The target is a DinB-like domain-containing protein from Hymenobacter.

Target sequence: MLPLPDKPLAEPLARLQHLLDLLNRHFPDYDELELSRPLQPGGWSRRQILGHLLDSATNNYRRFVLCQLEPEPFHMTSYQQDGWVACGAYQAPPATELLQLWTLYNRQLARLLDQLTPAALQHRCEFENGYNVTLGWVVEDYVVHMEHHIRQIIG

Starting binder: MKSLREEVRELHVEFLRDFIRQAKEKLELSEEEKELLDFLEENAEEFVEKYGGINSSDEPYLLDEDGSEDYKIFKKLWRKLKKANQ

The two are predicted to dock like this:
Amino acid sequence: MLPLPDKPLAEPLARLQHLLDLLNRHFPDYDELELSRPLQPGGWSRRQILGHLLDSATNNYRRFVLCQLEPEPFHMTSYQQDGWVACGAYQAPPATELLQLWTLYNRQLARLLDQLTPAALQHRCEFENGYNVTLGWVVEDYVVHMEHHIRQIIG
Amino acid sequence: MKSLREEVRELHVEFLRDFIRQAKEKLELSEEEKELLDFLEENAEEFVEKYGGINSSDEPYLLDEDGSEDYKIFKKLWRKLKKANQ
């Protein structure tokens, strides 16, 4: 049997760093109207999508920690993403503050992820529908979700 | 050997197909809703790859880039099924 790689999250962490750099490069180029108007009728603005990415970081930080600490399988719960965005008031703060908060929180999240052992990455997490995944799967999904929304913002 | 990214994509396709199966089994569907579900079922892999995913932990983001009536219908069905399954 071949040995496991020393850095099993190297590829998704590199993609995470790229996404942080990418949004920090492009987000300041939008003016206030571009940041605050809905991208689609009835949808979120760029500010609200970034706020949603902050909410995703918050909820997934909890999952990354709790999956390591609780008995297997760790039972994941959904959250009401439209309600979270509404409560977050992301249209109100200076856009630079929202971007800085998201960036710094994800840098801390990346540090947490970089410390995960191969054994921790094999811990089982369970969706509400009963499907069972590894913690490593949850990490990859976090980055895929972020990638989707950054493409939505930058277009 | 599958990458984690491939594993994520494959499970989201499975989530979408399972959602469609359950919606057809458990919900009263309009003709418009049936047509959307049939379309998504036939094209599940393409849609997940292009538009992203669906899972039971978060609300789906499939089709949200379109801003379309289809996305609104899909999201409403998702919420109906989640409520029905409690």

All structures and binding changes here are computational predictions, not measurements.

Round 1 changes the binder's aspartate 18 to glycine, glutamate 59 to aspartate and tyrosine 61 to lysine, and predicted binding gets worse. In the binder's loop, Tyr61 lies against the target's His145 and His148, while lysine keeps only His145. The shorter Asp59 hardly reaches the target's Gln81, and Gly18, in the first helix, gives up a faint touch on its Tyr131. The binder's Asp64 also loses a hydrogen bond to His148, so a weakened hold on that histidine may contribute.

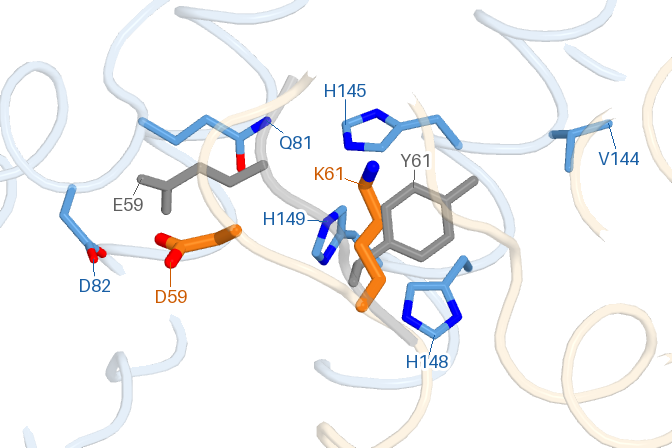
Tyrosine 61 to lysine and glutamate 59 to aspartate near the target's His145, His148 and Gln81, with old side chains gray, new ones orange and target residues blue. Only one of the repeated predictions is pictured each time, with dashes for its possible hydrogen bonds; the description keeps to bonds found in a majority of the models.

Round 2 tries tyrosine 51 to leucine, proline 60 to leucine and lysine 75 to serine. My read of the prediction is a loss in affinity. Leu51, in the second helix, makes a backbone hydrogen bond to the target's His148, and Leu60 brushes its Gln81. But serine cannot replace the salt bridge from Lys75, in the third helix, to the target's Asp82, and the binder's Asp64 again lets go of His148.

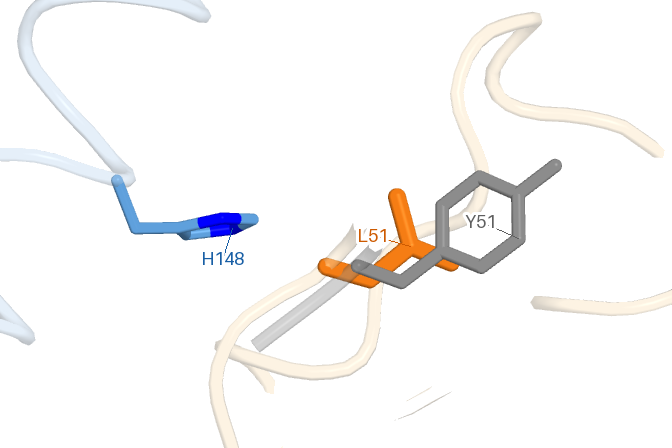
Tyrosine 51 to leucine beside the target's His148.

Round 3 brings phenylalanine 15 to methionine and serine 56 to glycine, with a favorable effect on predicted binding. Methionine, in the first helix, covers the same target rings as phenylalanine, Phe127 and Tyr131. Gly56 gives up packing on the target's Asn129, while the binder's neighboring Ser57 settles against the target's Ser78. Added flexibility may help the loop seat itself, though neither edit is tested alone. Both carry forward.

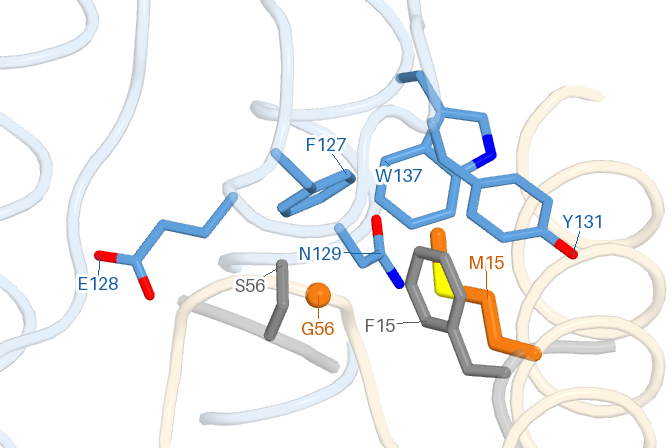
Phenylalanine 15 to methionine and serine 56 to glycine near the target's Phe127, Asn129 and Tyr131.

Round 4 makes glutamate 14 to lysine, asparagine 55 to valine and serine 57 to tyrosine. Against the best design so far, the computed outcome is a gain. Ser57 has been hydrogen bonding with the target's Met76, Ser78 and Glu128. Tyrosine instead bonds to the target's Asn60 and packs against its Arg63 and Phe127, a good use of a ring with a polar tip.

Val55 drops asparagine's contacts with the target's Phe127 and Asp141, and Lys14 only grazes its Tyr131. Elsewhere, the binder's Asp18 and Gly56 gain hydrogen bonds to Tyr131 and Gln81, while Asp58 loses its salt bridge to Arg63. Tyr57 is a plausible source of the gain, but the three edits come together, and all are kept.

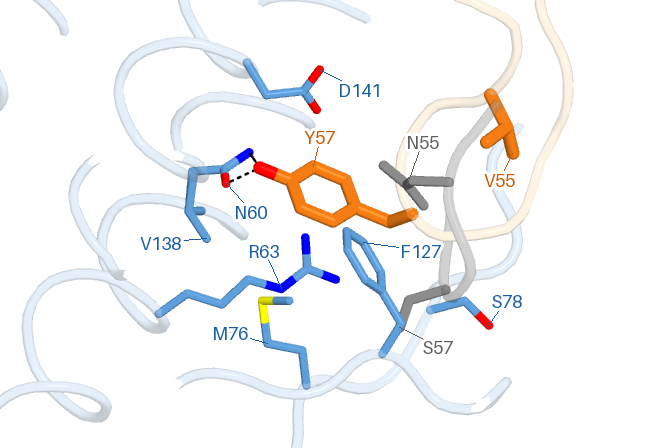
Serine 57 to tyrosine and asparagine 55 to valine near the target's Asn60, Arg63, Phe127 and Asp141.

Round 5 combines glutamate 28 to asparagine, glutamate 35 to lysine and glutamate 65 to aspartate, and the modelled consequence for the complex is weaker binding. Positions 28 and 35 have no lasting contact before or after. Glu65, in the loop, hydrogen bonds to the backbone of the target's Gln152. Aspartate, one carbon shorter, still packs there but misses that bond, and the binder's Asp64 loses its bond to the target's His148.

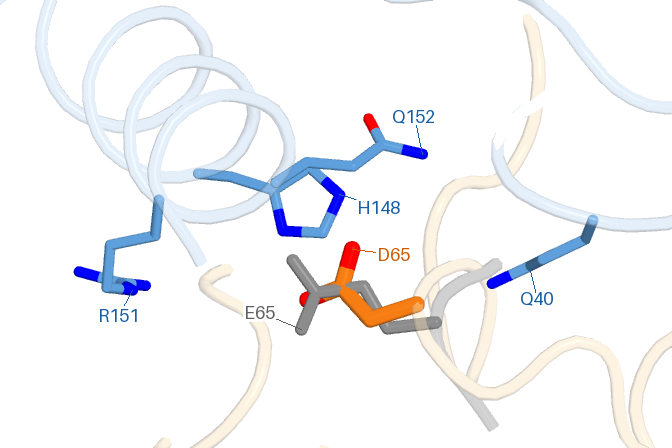
Glutamate 65 to aspartate near the target's His148 and Gln152.

As for round 6, with glutamate 7 to histidine, glycine 67 to serine and lysine 82 to phenylalanine, the binder ends up with lower predicted affinity. His7 keeps the backbone hydrogen bond to the target's Trp137 and adds packing on its Leu2. Ser67 and Phe82 lose light touches on the target's Gln40 and Ser78, and the binder's Tyr57 comes off the target's Arg63. These small changes offer no clear cause.

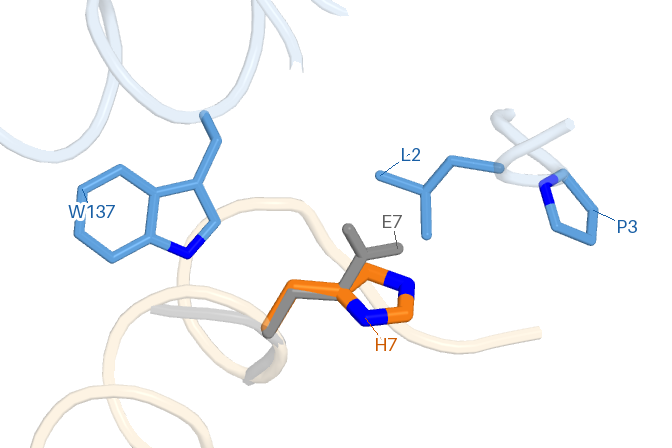
Glutamate 7 to histidine near the target's Leu2 and Trp137.

If lysine 24 to arginine and glutamate 65 to aspartate are made, as in round 7, the binder is expected to bind less well. Position 24 stays clear of the target, while Asp65 scarcely reaches the target's Gln152. The whole binder shifts, and its Tyr51 stops packing on the target's His148.

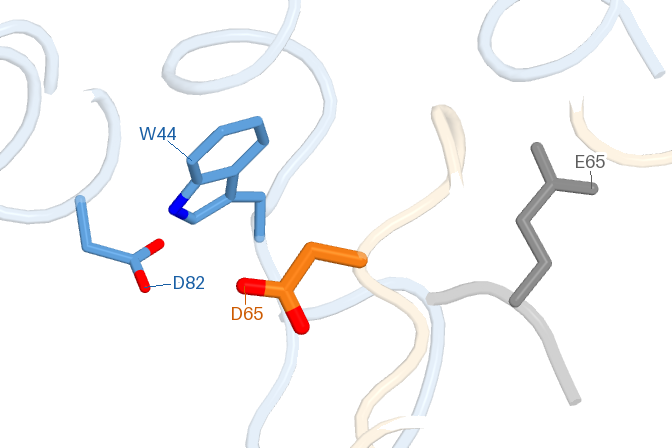
Glutamate 65 to aspartate, with the old binder laid onto the new pose and the target's Trp44 and Asp82 drawn.

Round 8 pairs isoleucine 54 to serine with glutamate 65 to aspartate, and I read the prediction as a drop in affinity. Neither residue at loop position 54 holds the target. Asp65 does hydrogen bond to the target's Gln152, but glutamate's backbone bond and packing are gone, suggesting that not just any bond will do.

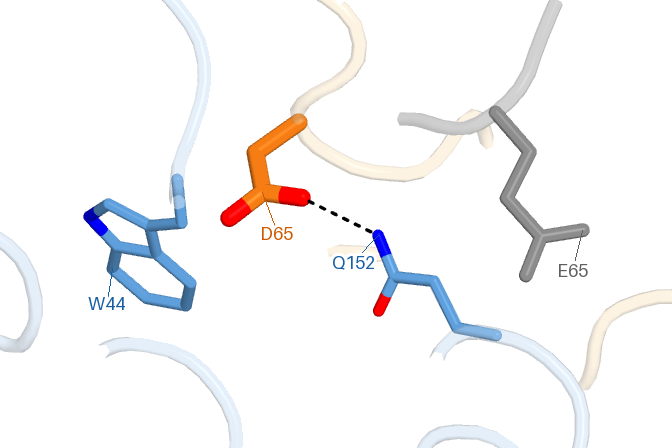
Glutamate 65 to aspartate near the target's Trp44 and Gln152, with the old binder laid onto the new pose.

Round 9 joins lysine 24 to arginine, isoleucine 54 to serine and glutamate 65 to aspartate, and the computed effect on binding is unfavorable. Only position 65 meets the target, and aspartate merely skims its Gln40 and Gln152. New hydrogen bonds from the binder's Lys50 and Tyr57 to the target's Arg151 and Asp141 apparently do not compensate.

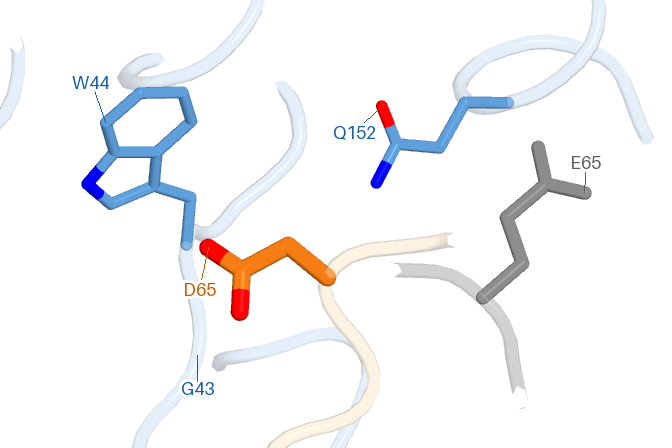
Glutamate 65 to aspartate near the target's Gly43, Trp44 and Gln152, with the old binder laid onto the new pose.

Round 10 tries methionine 15 to phenylalanine, tyrosine 51 to valine and glutamate 65 to glutamine. Compared with the best design so far, the predicted outcome is a large loss. Phe15 adds packing on the target's Asn129, but Val51 keeps only the backbone bond to its His148, without the ring's packing. Gln65 leaves the target's Gln152 despite matching glutamate in length, hinting that charge matters too.

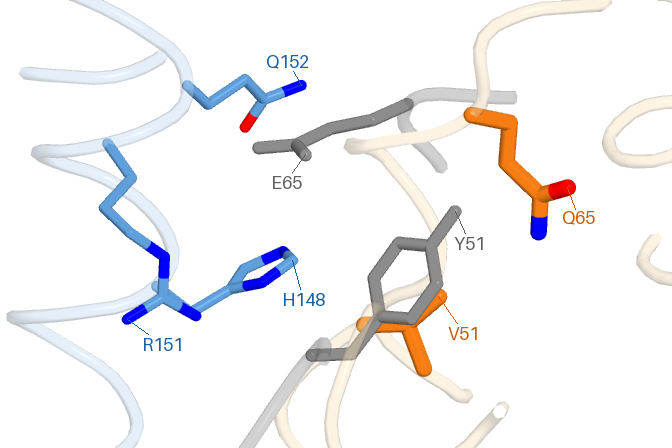
Glutamate 65 to glutamine and tyrosine 51 to valine near the target's His148, Arg151 and Gln152.

Round 11 makes glutamate 65 to aspartate and lysine 72 to arginine, and the modelled complex weakens. Arg72, in the third helix, gains only a glancing contact with the target's Pro41. Asp65 again lacks the backbone bond to the target's Gln152, the common thread in every substitution at this position.

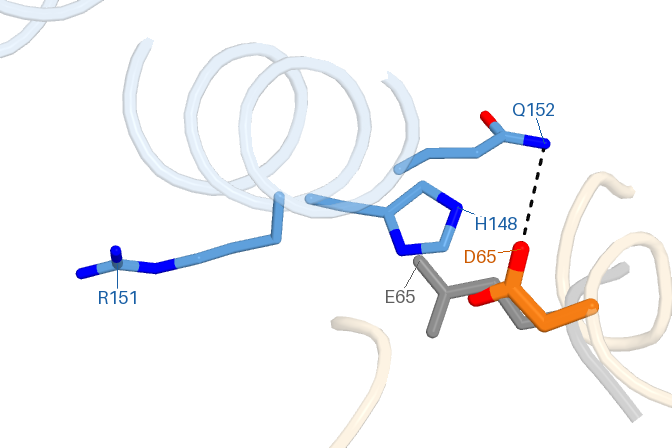
Glutamate 65 to aspartate near the target's His148, Arg151 and Gln152.

As for round 12, tyrosine 51 to asparagine and aspartate 64 to leucine leave the binder with poorer predicted binding. Asp64, in the loop, hydrogen bonds to the target's His148 and Gln152, which leucine's hydrocarbon side chain cannot do. Asn51 also leaves His148, so that histidine loses two partners at once.

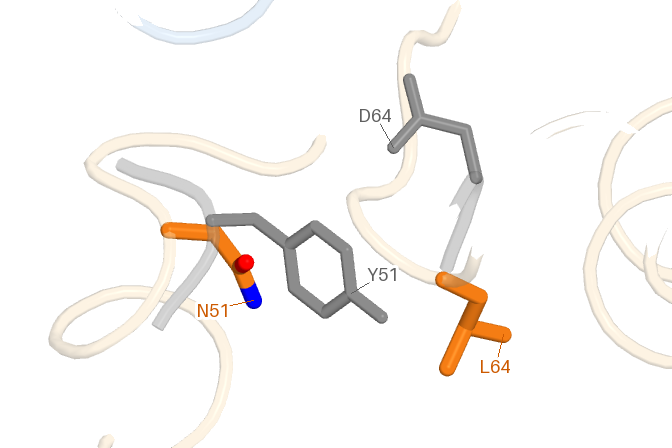
Aspartate 64 to leucine and tyrosine 51 to asparagine, with the old binder laid onto the new pose.

If leucine 4 to asparagine, aspartate 64 to serine and glycine 67 to serine are made, as in round 13, binding is predicted to be far worse. Leu4, in the first helix, packs on the target's Gly136 and Glu140, and polar asparagine keeps only Glu140. Neither new serine holds the target. Losing Asp64's bonds while loosening the helix may explain the size of the drop.

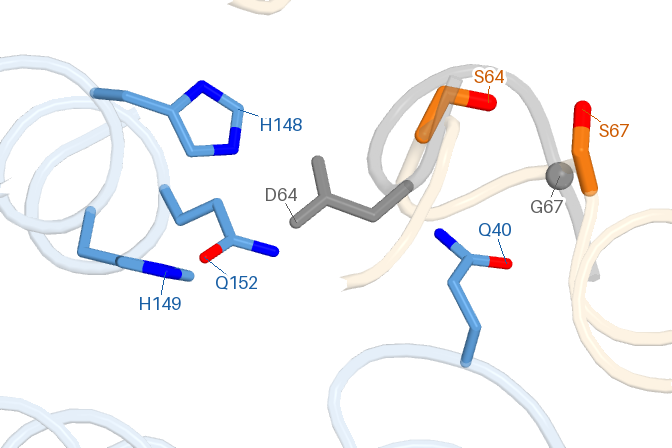
Aspartate 64 to serine and glycine 67 to serine near the target's Gln40, His148 and Gln152.

Round 14 tries aspartate 64 to threonine and lysine 82 to glutamate, and my read of the model is reduced affinity. Thr64 makes no lasting contact, Glu82 loses a slight touch on the target's Ser78, and the binder shifts position. Leucine, serine and threonine all fail to hold the target's His148 and Gln152, which suggests that position 64 needs aspartate's carboxylate.

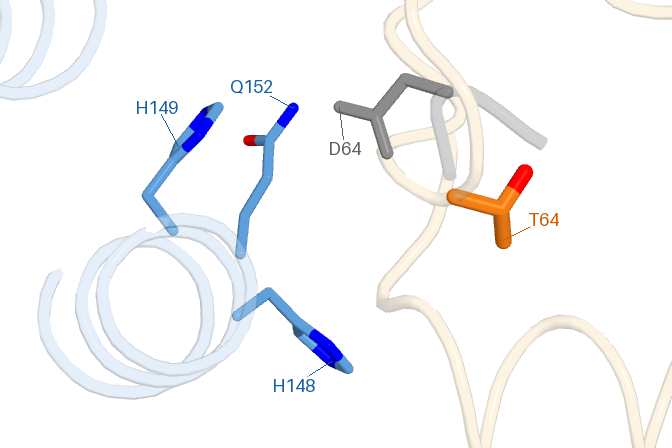
Aspartate 64 to threonine near the target's His148, His149 and Gln152.

Round 15 brings glutamate 7 to lysine, glycine 53 to leucine and glutamate 59 to histidine, with an unfavorable effect on computed binding. Lys7 and His59 preserve the contacts with the target's Trp137 and Gln81, and the binder's Tyr61 even gains hydrogen bonds. Leu53 loses a faint contact with the target's Val144, and the binder's Tyr51 stops packing on the target's His148. The loop may need glycine's flexibility, but the contacts do not settle it.

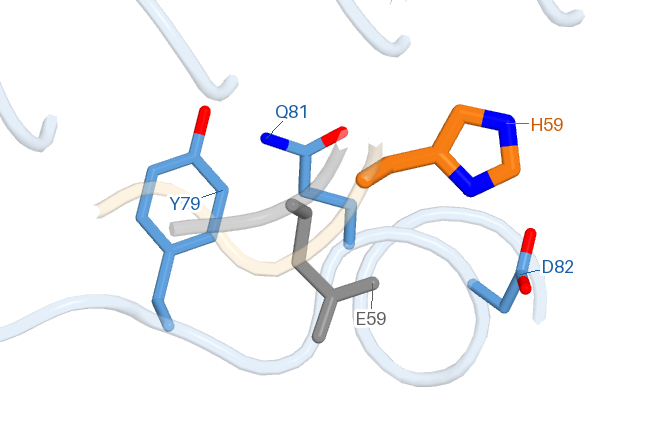
Glutamate 59 to histidine near the target's Tyr79, Gln81 and Asp82.

Round 16 makes isoleucine 54 to serine and alanine 84 to valine. Against the best design so far, the predicted outcome is a wash, and neither edit is kept. Neither position engages the target. Ser54 looks tolerated, which points to Asp65 as the trouble in round 8. The bond from the binder's Gly56 to the target's Gln81 vanishes here, as in most rounds since it formed, so it seems dispensable.

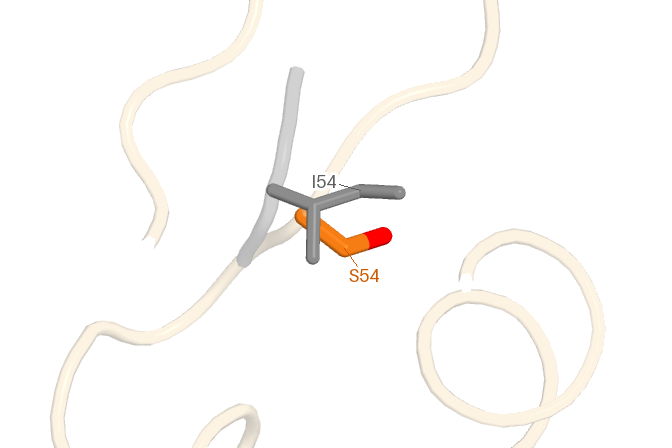
Isoleucine 54 to serine, with no target residue close enough to draw.

Round 17 combines lysine 14 to alanine, glycine 56 to proline and glutamate 59 to threonine, and the modelled consequence is a loss of affinity. Ala14 grazes the target's Tyr131 much as lysine does. Pro56 packs on the target's Phe127 and Asn129, but Thr59 hardly reaches its Gln81. The binder's Tyr57 and Asp18 also lose their holds on the target's Arg63 and Tyr131, perhaps because rigid proline reshapes the loop.

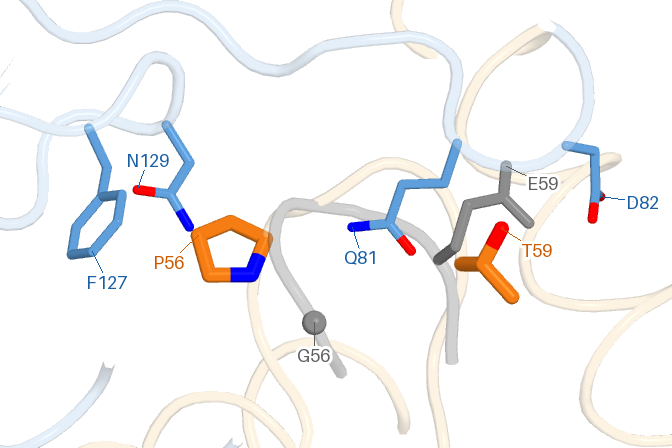
Glycine 56 to proline and glutamate 59 to threonine near the target's Gln81, Phe127 and Asn129, with the old binder laid onto the new pose.

As for round 18, with aspartate 18 to isoleucine, glutamate 59 to histidine and serine 68 to isoleucine, the binder ends up much weaker in the prediction. Ile18 trades a hydrogen bond to the target's Tyr131 for packing, and Ile68, in the third helix, presses on its Gln40. The binder moves, and His59 loses the target's Gln81. Histidine keeps that contact in round 15, so the isoleucines may be driving the shift.

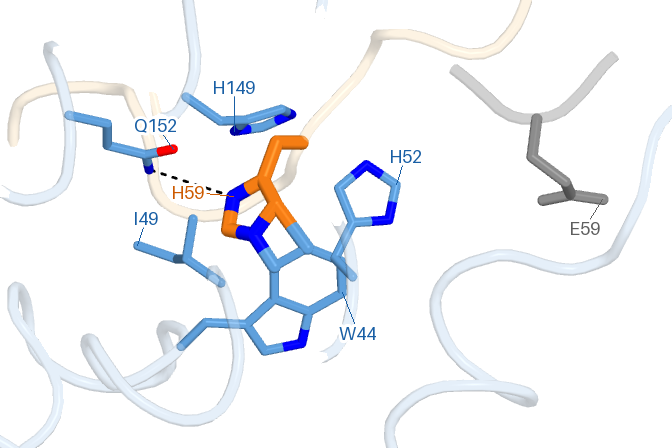
Glutamate 59 to histidine, with the old binder laid onto the new pose and the target's Trp44, His52 and His149 drawn.

The best design overall comes from round 4 and carries Lys14, Met15, Val55, Gly56 and Tyr57. It is predicted to bind far better than the start, with a confidently modelled interface.

Final binder: MKSLREEVRELHVKMLRDFIRQAKEKLELSEEEKELLDFLEENAEEFVEKYGGIVGYDEPYLLDEDGSEDYKIFKKLWRKLKKANQ

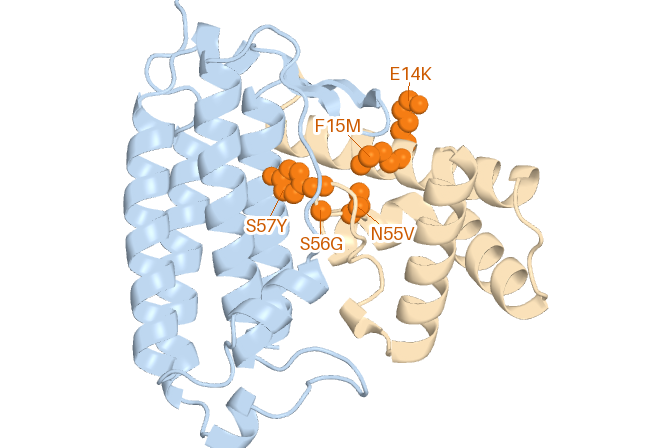
The whole final complex, with the target pale blue, the binder pale orange and side chains that differ from the start as orange spheres.

The predictions favor a first helix with hydrophobic side chains at 4, 8, 11 and 15, covering the target's Tyr131, Trp137 and Glu140. Around them, the binder's Arg5, His12 and Asp18 make polar links to the target's Glu147, Asp141 and Tyr131. In the third helix, positive charges at 75 and 79 pair with the target's Asp82.

In the loop, the predictions favor glycine at 56, tyrosine at 57 against the target's Asn60, Arg63 and Phe127, and glutamate at 59 against its Gln81. The target's His148 is best met by the binder's Tyr51, Tyr61 and Asp64, and its Gln152 by Asp64 and Glu65. Although these edits always come in groups, the pattern argues against shortening or neutralizing Glu65, replacing Asp64, removing the rings beside His148, or putting bulky or rigid residues in place of the loop's glycines.